Researcher: The target is the Na+-translocating membrane potential-generating system MpsC domain-containing protein from Orenia, possibly just one domain of it.

Target sequence: MKHEKMKIIKILDEILSLSFNNKADEIDIKIKVNQEQTIIKFKDNSLNLNKDRVEEIEEMLNIEKQPEVEEYYWELIGQNDYCDELSVVGLMIDKAIITYNPQEGLEVTLYRNNQE

Starting minibinder: SAKDALIELVGRRPAEEAIDLAERVVDRIMEAAGTRLAEEHRNFRDQQFRLIRRRAEYDPEEARDSLARAIRVFLAGLEPEEEARARRIVAEAR

In silico complex, binder last:
Amino acid sequence: MKHEKMKIIKILDEILSLSFNNKADEIDIKIKVNQEQTIIKFKDNSLNLNKDRVEEIEEMLNIEKQPEVEEYYWELIGQNDYCDELSVVGLMIDKAIITYNPQEGLEVTLYRNNQE
Amino acid sequence: SAKDALIELVGRRPAEEAIDLAERVVDRIMEAAGTRLAEEHRNFRDQQFRLIRRRAEYDPEEARDSLARAIRVFLAGLEPEEEARARRIVAEAR
């Protein structure tokens, strides 16, 4: 509940870093916020990801949700850059759907349930 | 600091050995910290080390960078007595 918007901003920061590290030069981001959840859809034109990297991204983004762990590291780290981009995102989201097409690029949909 | 000492210790090794040593030392430090955190925090660390090992299979240099960042995260919350003990544990692992 606390720092909800700051956590969403941190998620965006880390996912943008992912796109830049993948050498994407075109990024499309859509964010939908409602009372139940925040949905973040990223689409970039990363064309040279291999299968191992795509699977790693999916695994990092779909770690088991543990609210005590999320809050613990958020209190220690806050908005600092202590974690790599995907471990921070995975800790703060509930679900990710990753789609990769070598001819079109990477699409990532992140779901975060709002806890009021 | 213990995190700086550990990063230095593992930085001279091949990525696979660095990850194995770092995981063992971090686990020793967290066990010595006692009542600090429940098993869900161990599960989180285990997941991160598994992911770093996967990265090392195809990008060892990036895996080393990820390892250093993970060490800084895992050891960020040590109390002063825990920090002193952690430094001794790192020194013993040399």

Modeller: Every structure and binding outcome here is computed, and none has been measured.

Researcher: The first variant changes the binder's Gln48 to Thr and Arg50 to Glu, both in helix 3. Gln48 grazes target Ile63 and Ser87, and Arg50 forms a salt bridge with Glu59. Does it lose or gain affinity?

Modeller: It loses predicted affinity, with no reliable binding pose, so the starting design remains the current lead. Glu50 may repel target Glu59, but the two substitutions can't be separated.

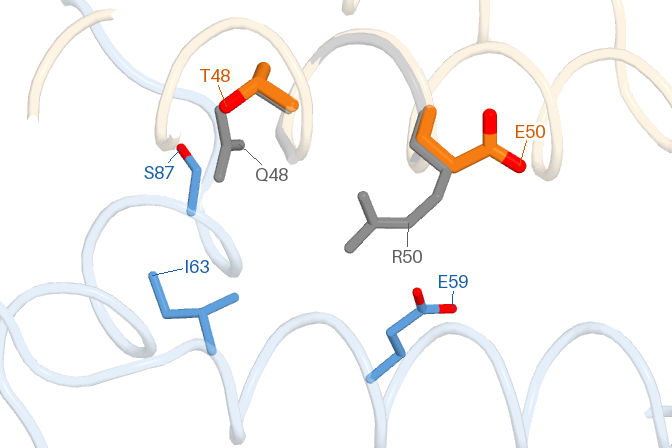
Gln48 to Thr and Arg50 to Glu, overlaid on the earlier pose by target Glu59, Ile63 and Ser87, with old side chains gray, new ones orange and target residues blue. In every panel, a dashed line is a polar contact in that particular model; the text counts only contacts that most of the models share.

Researcher: The binder's loop residue Ala76 has no steady target contact. With Ala76 to Gly, does it hold on as well?

Modeller: Just as well, in the prediction, so the lead stays. Gly76 brushes target Leu76, and binder Val73 loses contact with Ile77. The methyl group seems dispensable.

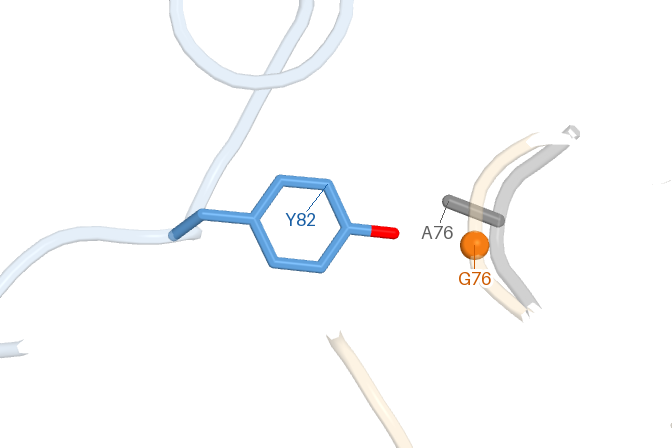
Ala76 to Gly, with target Tyr82.

Researcher: Binder Arg54, in helix 3, forms salt bridges with target Glu55 and Glu59. Arg54 to Lys: good idea or bad?

Modeller: Neither; predicted binding holds steady, and Arg stays. Lys54 bridges only to Glu59, while binder Arg50 loses its bridge and Arg69 its contact with target Asp84. Keeping the positive charge may be enough.

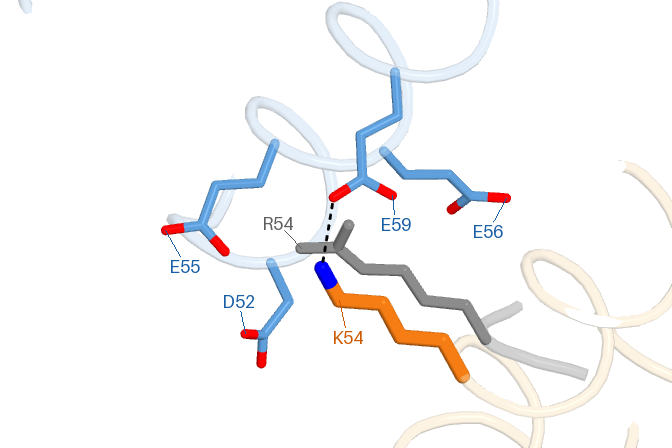
Arg54 to Lys, with target Asp52, Glu55, Glu56 and Glu59.

Researcher: Binder Glu40, early in helix 3, rests against target Gln66 and Val69, near the like-charged Glu68. Is Glu40 to Ala a gain or a loss?

Modeller: Neither is predicted, and it isn't kept. Ala40 only skims those residues. Relief from repulsion may offset the lost packing.

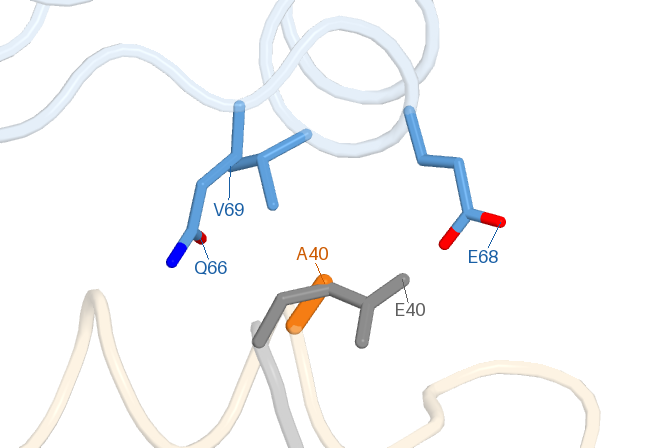
Glu40 to Ala, with target Gln66, Glu68 and Val69.

Researcher: Binder Val73, in helix 4, sits against target Tyr73 and Ile77. Does Val73 to Leu keep the grip?

Modeller: Yes, and the predicted grip improves, making this the current lead. Leu73 touches the same residues, so the contacts don't explain much. Its longer reach may fill this hydrophobic patch better, and leucine also suits a helix better than valine.

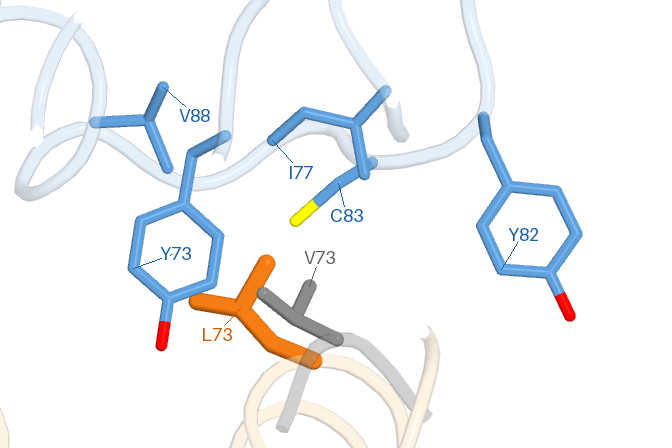
Val73 to Leu, with target Tyr73, Ile77, Tyr82, Cys83 and Val88.

Researcher: Binder Tyr58, late in helix 3, lies against target Asp52 and hydrogen-bonds to Glu56. Is Tyr58 to Phe a good idea?

Modeller: It makes little difference to computed binding, so Tyr stays. Phe58 contacts both residues without the hydrogen bond, suggesting the hydroxyl adds little.

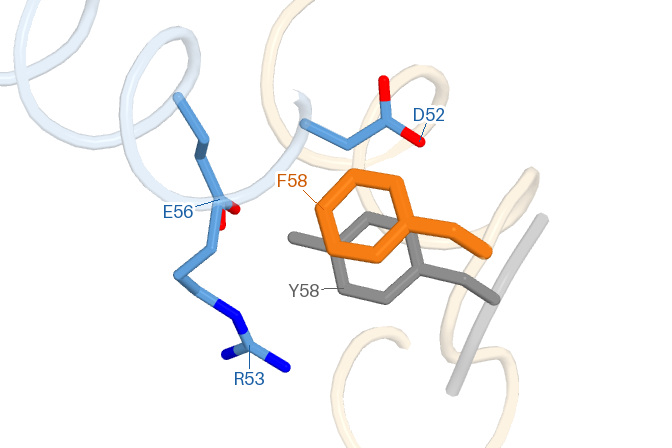
Tyr58 to Phe, with target Asp52, Arg53 and Glu56.

Researcher: In the current lead, Arg69 of helix 4 pairs with target Glu85. Does Arg69 to Lys raise or lower affinity?

Modeller: Predicted affinity is about level, and the lead stands. Lys69 forms a salt bridge with target Asp84 instead, so either acidic neighbour apparently serves.

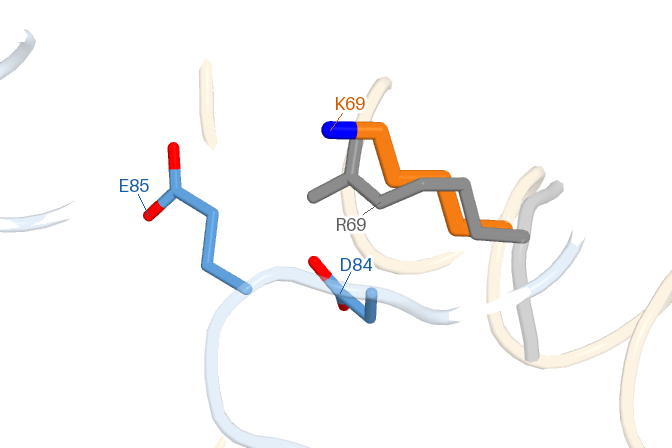
Arg69 to Lys, with target Asp84 and Glu85.

Researcher: Take Tyr58 to Lys with Leu73 to Phe. Binder Tyr58 contacts target Asp52 and Glu56, and Leu73 contacts Tyr73 and Ile77. Does the variant hold on as well?

Modeller: No, it is predicted to hold less well, and is dropped. Lys58 bridges to target Asp52, while Phe73 keeps Tyr73 but trades Ile77 for Tyr82. The ring may fit less well than leucine, though either substitution could be responsible.

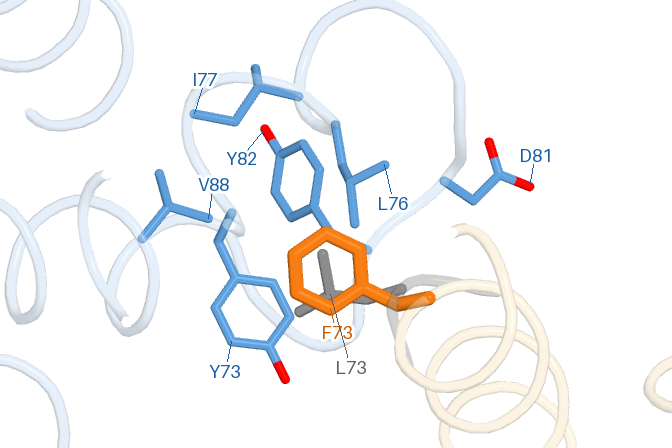
Leu73 to Phe, with target Tyr73, Leu76, Ile77 and Tyr82.

Researcher: Binder Phe44, in helix 3, nestles among target Ile63, Val69, Tyr73, Ser87 and Leu91, while Ala76 now grazes Leu76. Phe44 to Trp with Ala76 to Pro: good or bad?

Modeller: Bad in the prediction: binding drops, the pose is uncertain, and neither is kept. Tryptophan may crowd the pocket, or proline may distort the loop.

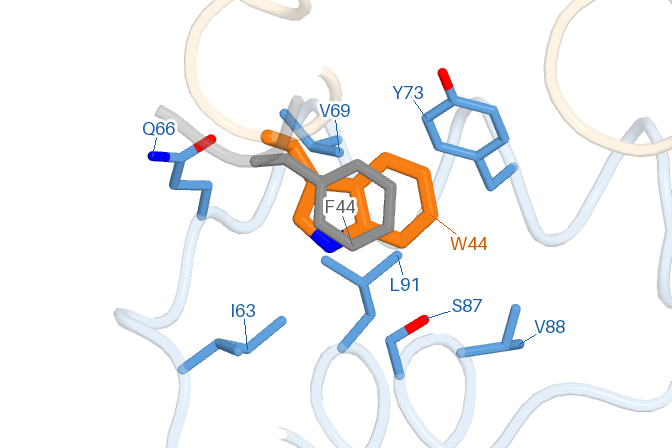
Phe44 to Trp, with target Ile63, Val69, Tyr73, Ser87 and Leu91.

Researcher: Does Arg50 to Met, at the binder's salt bridge to target Glu59, lose or gain affinity?

Modeller: Neither, as modelled, so Arg stays. Met50 makes only light contact with Glu59. That bridge looks dispensable, so the earlier loss more likely came from adding a negative charge, changing Gln48, or both.

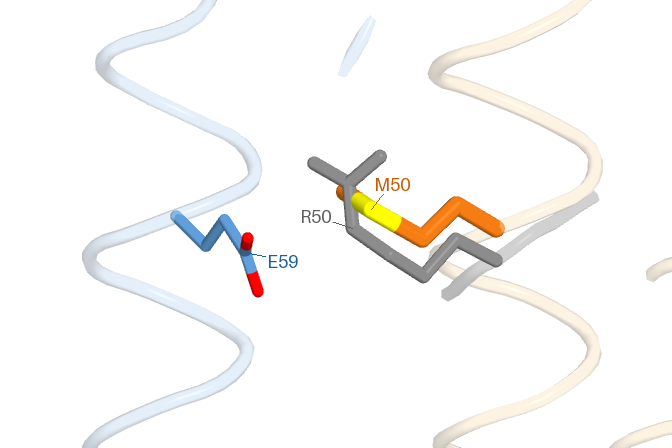
Arg50 to Met, with target Glu59.

Researcher: With Arg54 to Glu, where the binder pairs with target Glu55 and Glu59, is the hold as good?

Modeller: No, the predicted hold is far weaker, and the lead is unchanged. No dependable pose emerges. Since lysine is tolerated, the likely cause is a negative charge facing the target's acidic helix.

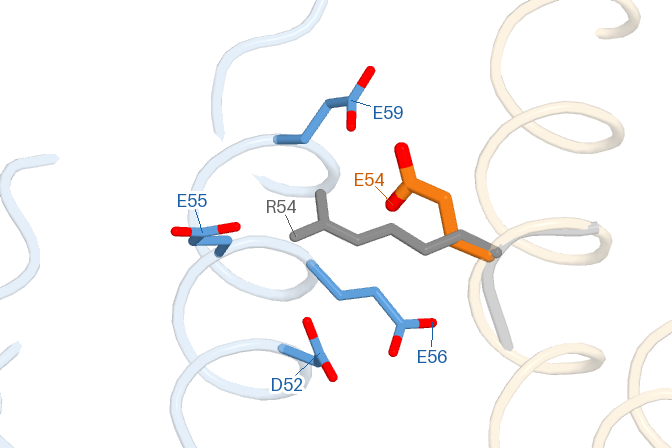
Arg54 to Glu, overlaid on the earlier pose by target Asp52, Glu55, Glu56 and Glu59.

Researcher: Is Tyr58 to Trp, at the binder's contact with target Asp52 and Glu56, helpful or harmful?

Modeller: Neither; expected binding is steady, and Tyr remains. Trp58 leans on target Asp52 and Arg53, and binder Arg69 regains contact with Asp84. The aromatic rings seem interchangeable here.

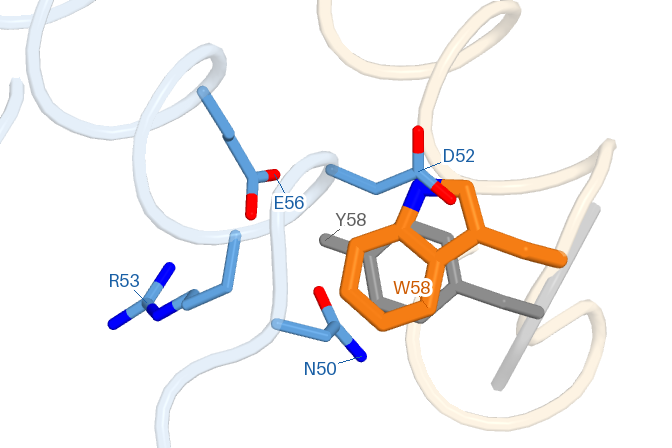
Tyr58 to Trp, with target Asp52, Arg53 and Glu56.

Researcher: What about Ala76 to Gly in the current lead, where the alanine brushes target Leu76? Gain or loss?

Modeller: Again neither is predicted, and Ala stays. Gly76 skims target Leu76 and Tyr82, contacts probably too light to matter.

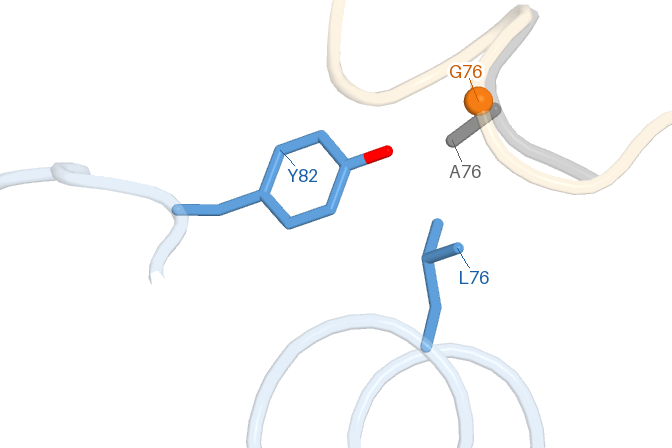
Ala76 to Gly, with target Leu76 and Tyr82.

Researcher: In helix 3, binder Asn43 grazes target Glu64 and Gln66, and Arg55 bridges to Glu56 near the like-charged Arg53. Do Asn43 to Ser and Arg55 to Lys preserve the hold?

Modeller: Yes, the computed hold is much the same, and neither is adopted. Ser43 makes the same faint contacts, and Lys55 keeps the bridge, still near Arg53. The chemistry changes little.

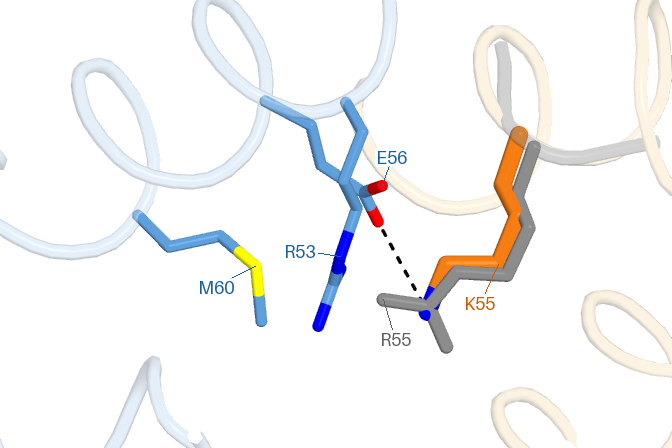
Arg55 to Lys, with target Arg53, Glu56 and Met60.

Researcher: Binder Glu40 only lightly touches target Gln66 and Val69 in this lead. Glu40 to Pro: good idea or bad?

Modeller: Good; predicted affinity rises, and this becomes the current lead. Pro40 makes a backbone hydrogen bond with target Gln66. Alanine also removes the charge without a gain, so proline may help by steadying the start of helix 3.

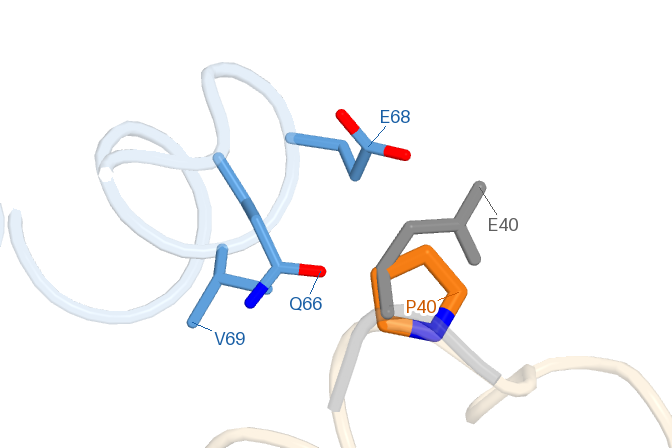
Glu40 to Pro, with target Gln66, Glu68 and Val69.

Researcher: Next are Met30 to Phe and Tyr58 to Arg. Binder Met30, in helix 2, has no steady target contact, while Tyr58 meets Asp52 and Glu56. Does affinity fall or rise?

Modeller: It is predicted to rise, and both enter the current lead. Phe30 brushes target Tyr72 and Tyr73, and Arg58 bridges to Asp52. New hydrogen bonds link binder Gln47 to the backbone of target Glu59, and the binder's Phe74 backbone to target Tyr72. Pro40's hydrogen bond and Arg54's bridge to Glu55 disappear.

Arginine plausibly suits the acidic patch, but lysine makes the same bridge in a variant predicted to be weaker, so neither substitution can take sole credit.

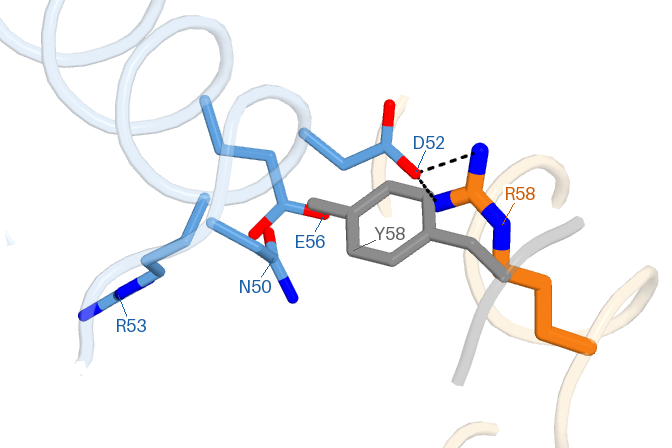
Tyr58 to Arg, with target Asp52, Arg53 and Glu56.

Researcher: Binder Pro40 now skims target Gln66, Glu68 and Val69, and Phe44 fills the pocket around Ile63, Tyr73 and Leu91. With Pro40 to Arg and Phe44 to Glu, does it still hold?

Modeller: It is predicted to hold far less well, with no trustworthy pose, so both are discarded. Burying a charge in a hydrophobic pocket is probably costly, though replacing the proline may contribute.

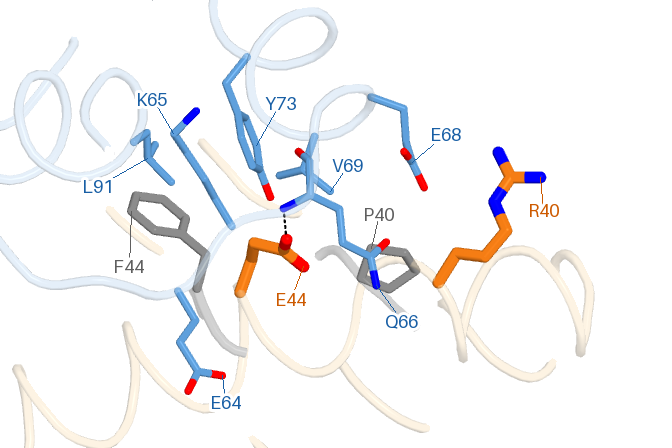
Pro40 to Arg and Phe44 to Glu, with target Gln66, Glu68, Val69, Tyr73 and Leu91.

Researcher: Binder Asn43 grazes target Ile63 and Glu64, and Phe74, in helix 4, has its backbone bond to Tyr72. Asn43 to Pro with Phe74 to Leu: good or bad?

Modeller: Good; modelled affinity rises, and both are kept. Pro43 lightly touches target Ile63 and Gln66, and Leu74 brushes Tyr73. Binder Lys3 reaches target Tyr82 and Arg54 gains bridges to Asp52 and Glu55, while Phe44 loses Val69 and Leu73 and Ala76 lose Leu76. The binder may settle differently, but which substitution drives that is unclear.

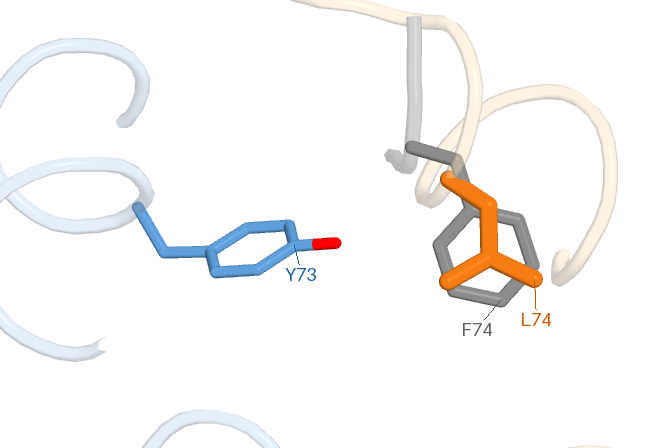
Phe74 to Leu, with target Tyr73.

Researcher: Which design is best overall?

Modeller: That last variant, carrying Phe30, Pro40, Pro43, Arg58, Leu73 and Leu74. It is predicted to bind far better than the starting design, with a confidently modelled interface.

Final sequence: SAKDALIELVGRRPAEEAIDLAERVVDRIFEAAGTRLAEPHRPFRDQQFRLIRRRAERDPEEARDSLARAIRLLLAGLEPEEEARARRIVAEAR

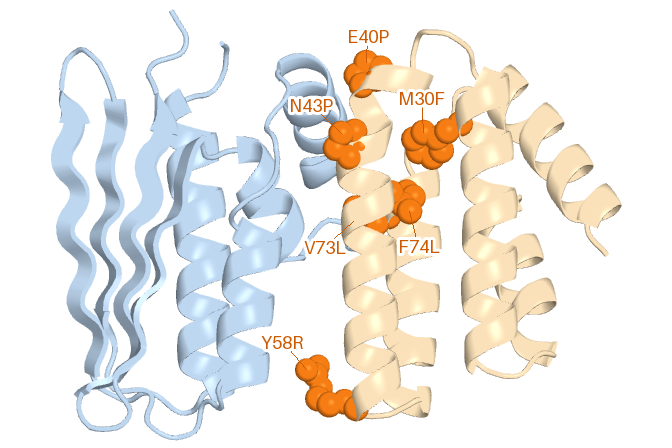
The final complex, with the target pale blue, the binder pale orange and side chains that differ from the start as orange spheres.

Researcher: What does this target want from a binder?

Modeller: The predictions favor a hydrophobic anchor beside a positively charged stretch of helix 3. Binder Phe44 occupies the pocket of target Ile63, Tyr73, Ser87 and Leu91, with Leu51 against Met60 and His41 against Val69 and Tyr72. At binder position 73, leucine is favored over valine, finally meeting target Tyr73, Cys83 and Val88.

Binder Arg50, Arg54, Arg55 and Arg58 face target Asp52, Glu55, Glu56 and Glu59. Position 54 wants a positive charge, whereas 50 tolerates methionine and 58 tolerates aromatics. Position 69 accepts Arg or Lys. Proline is favored at 40, while Phe30, Pro43, Arg58 and Leu74 are supported only in their pairs.

Above all, the predictions argue against an acidic residue at 54. Less certainly, because each comes with a second substitution, they disfavor Glu at 50, Glu or Trp at 44, and Phe at 73.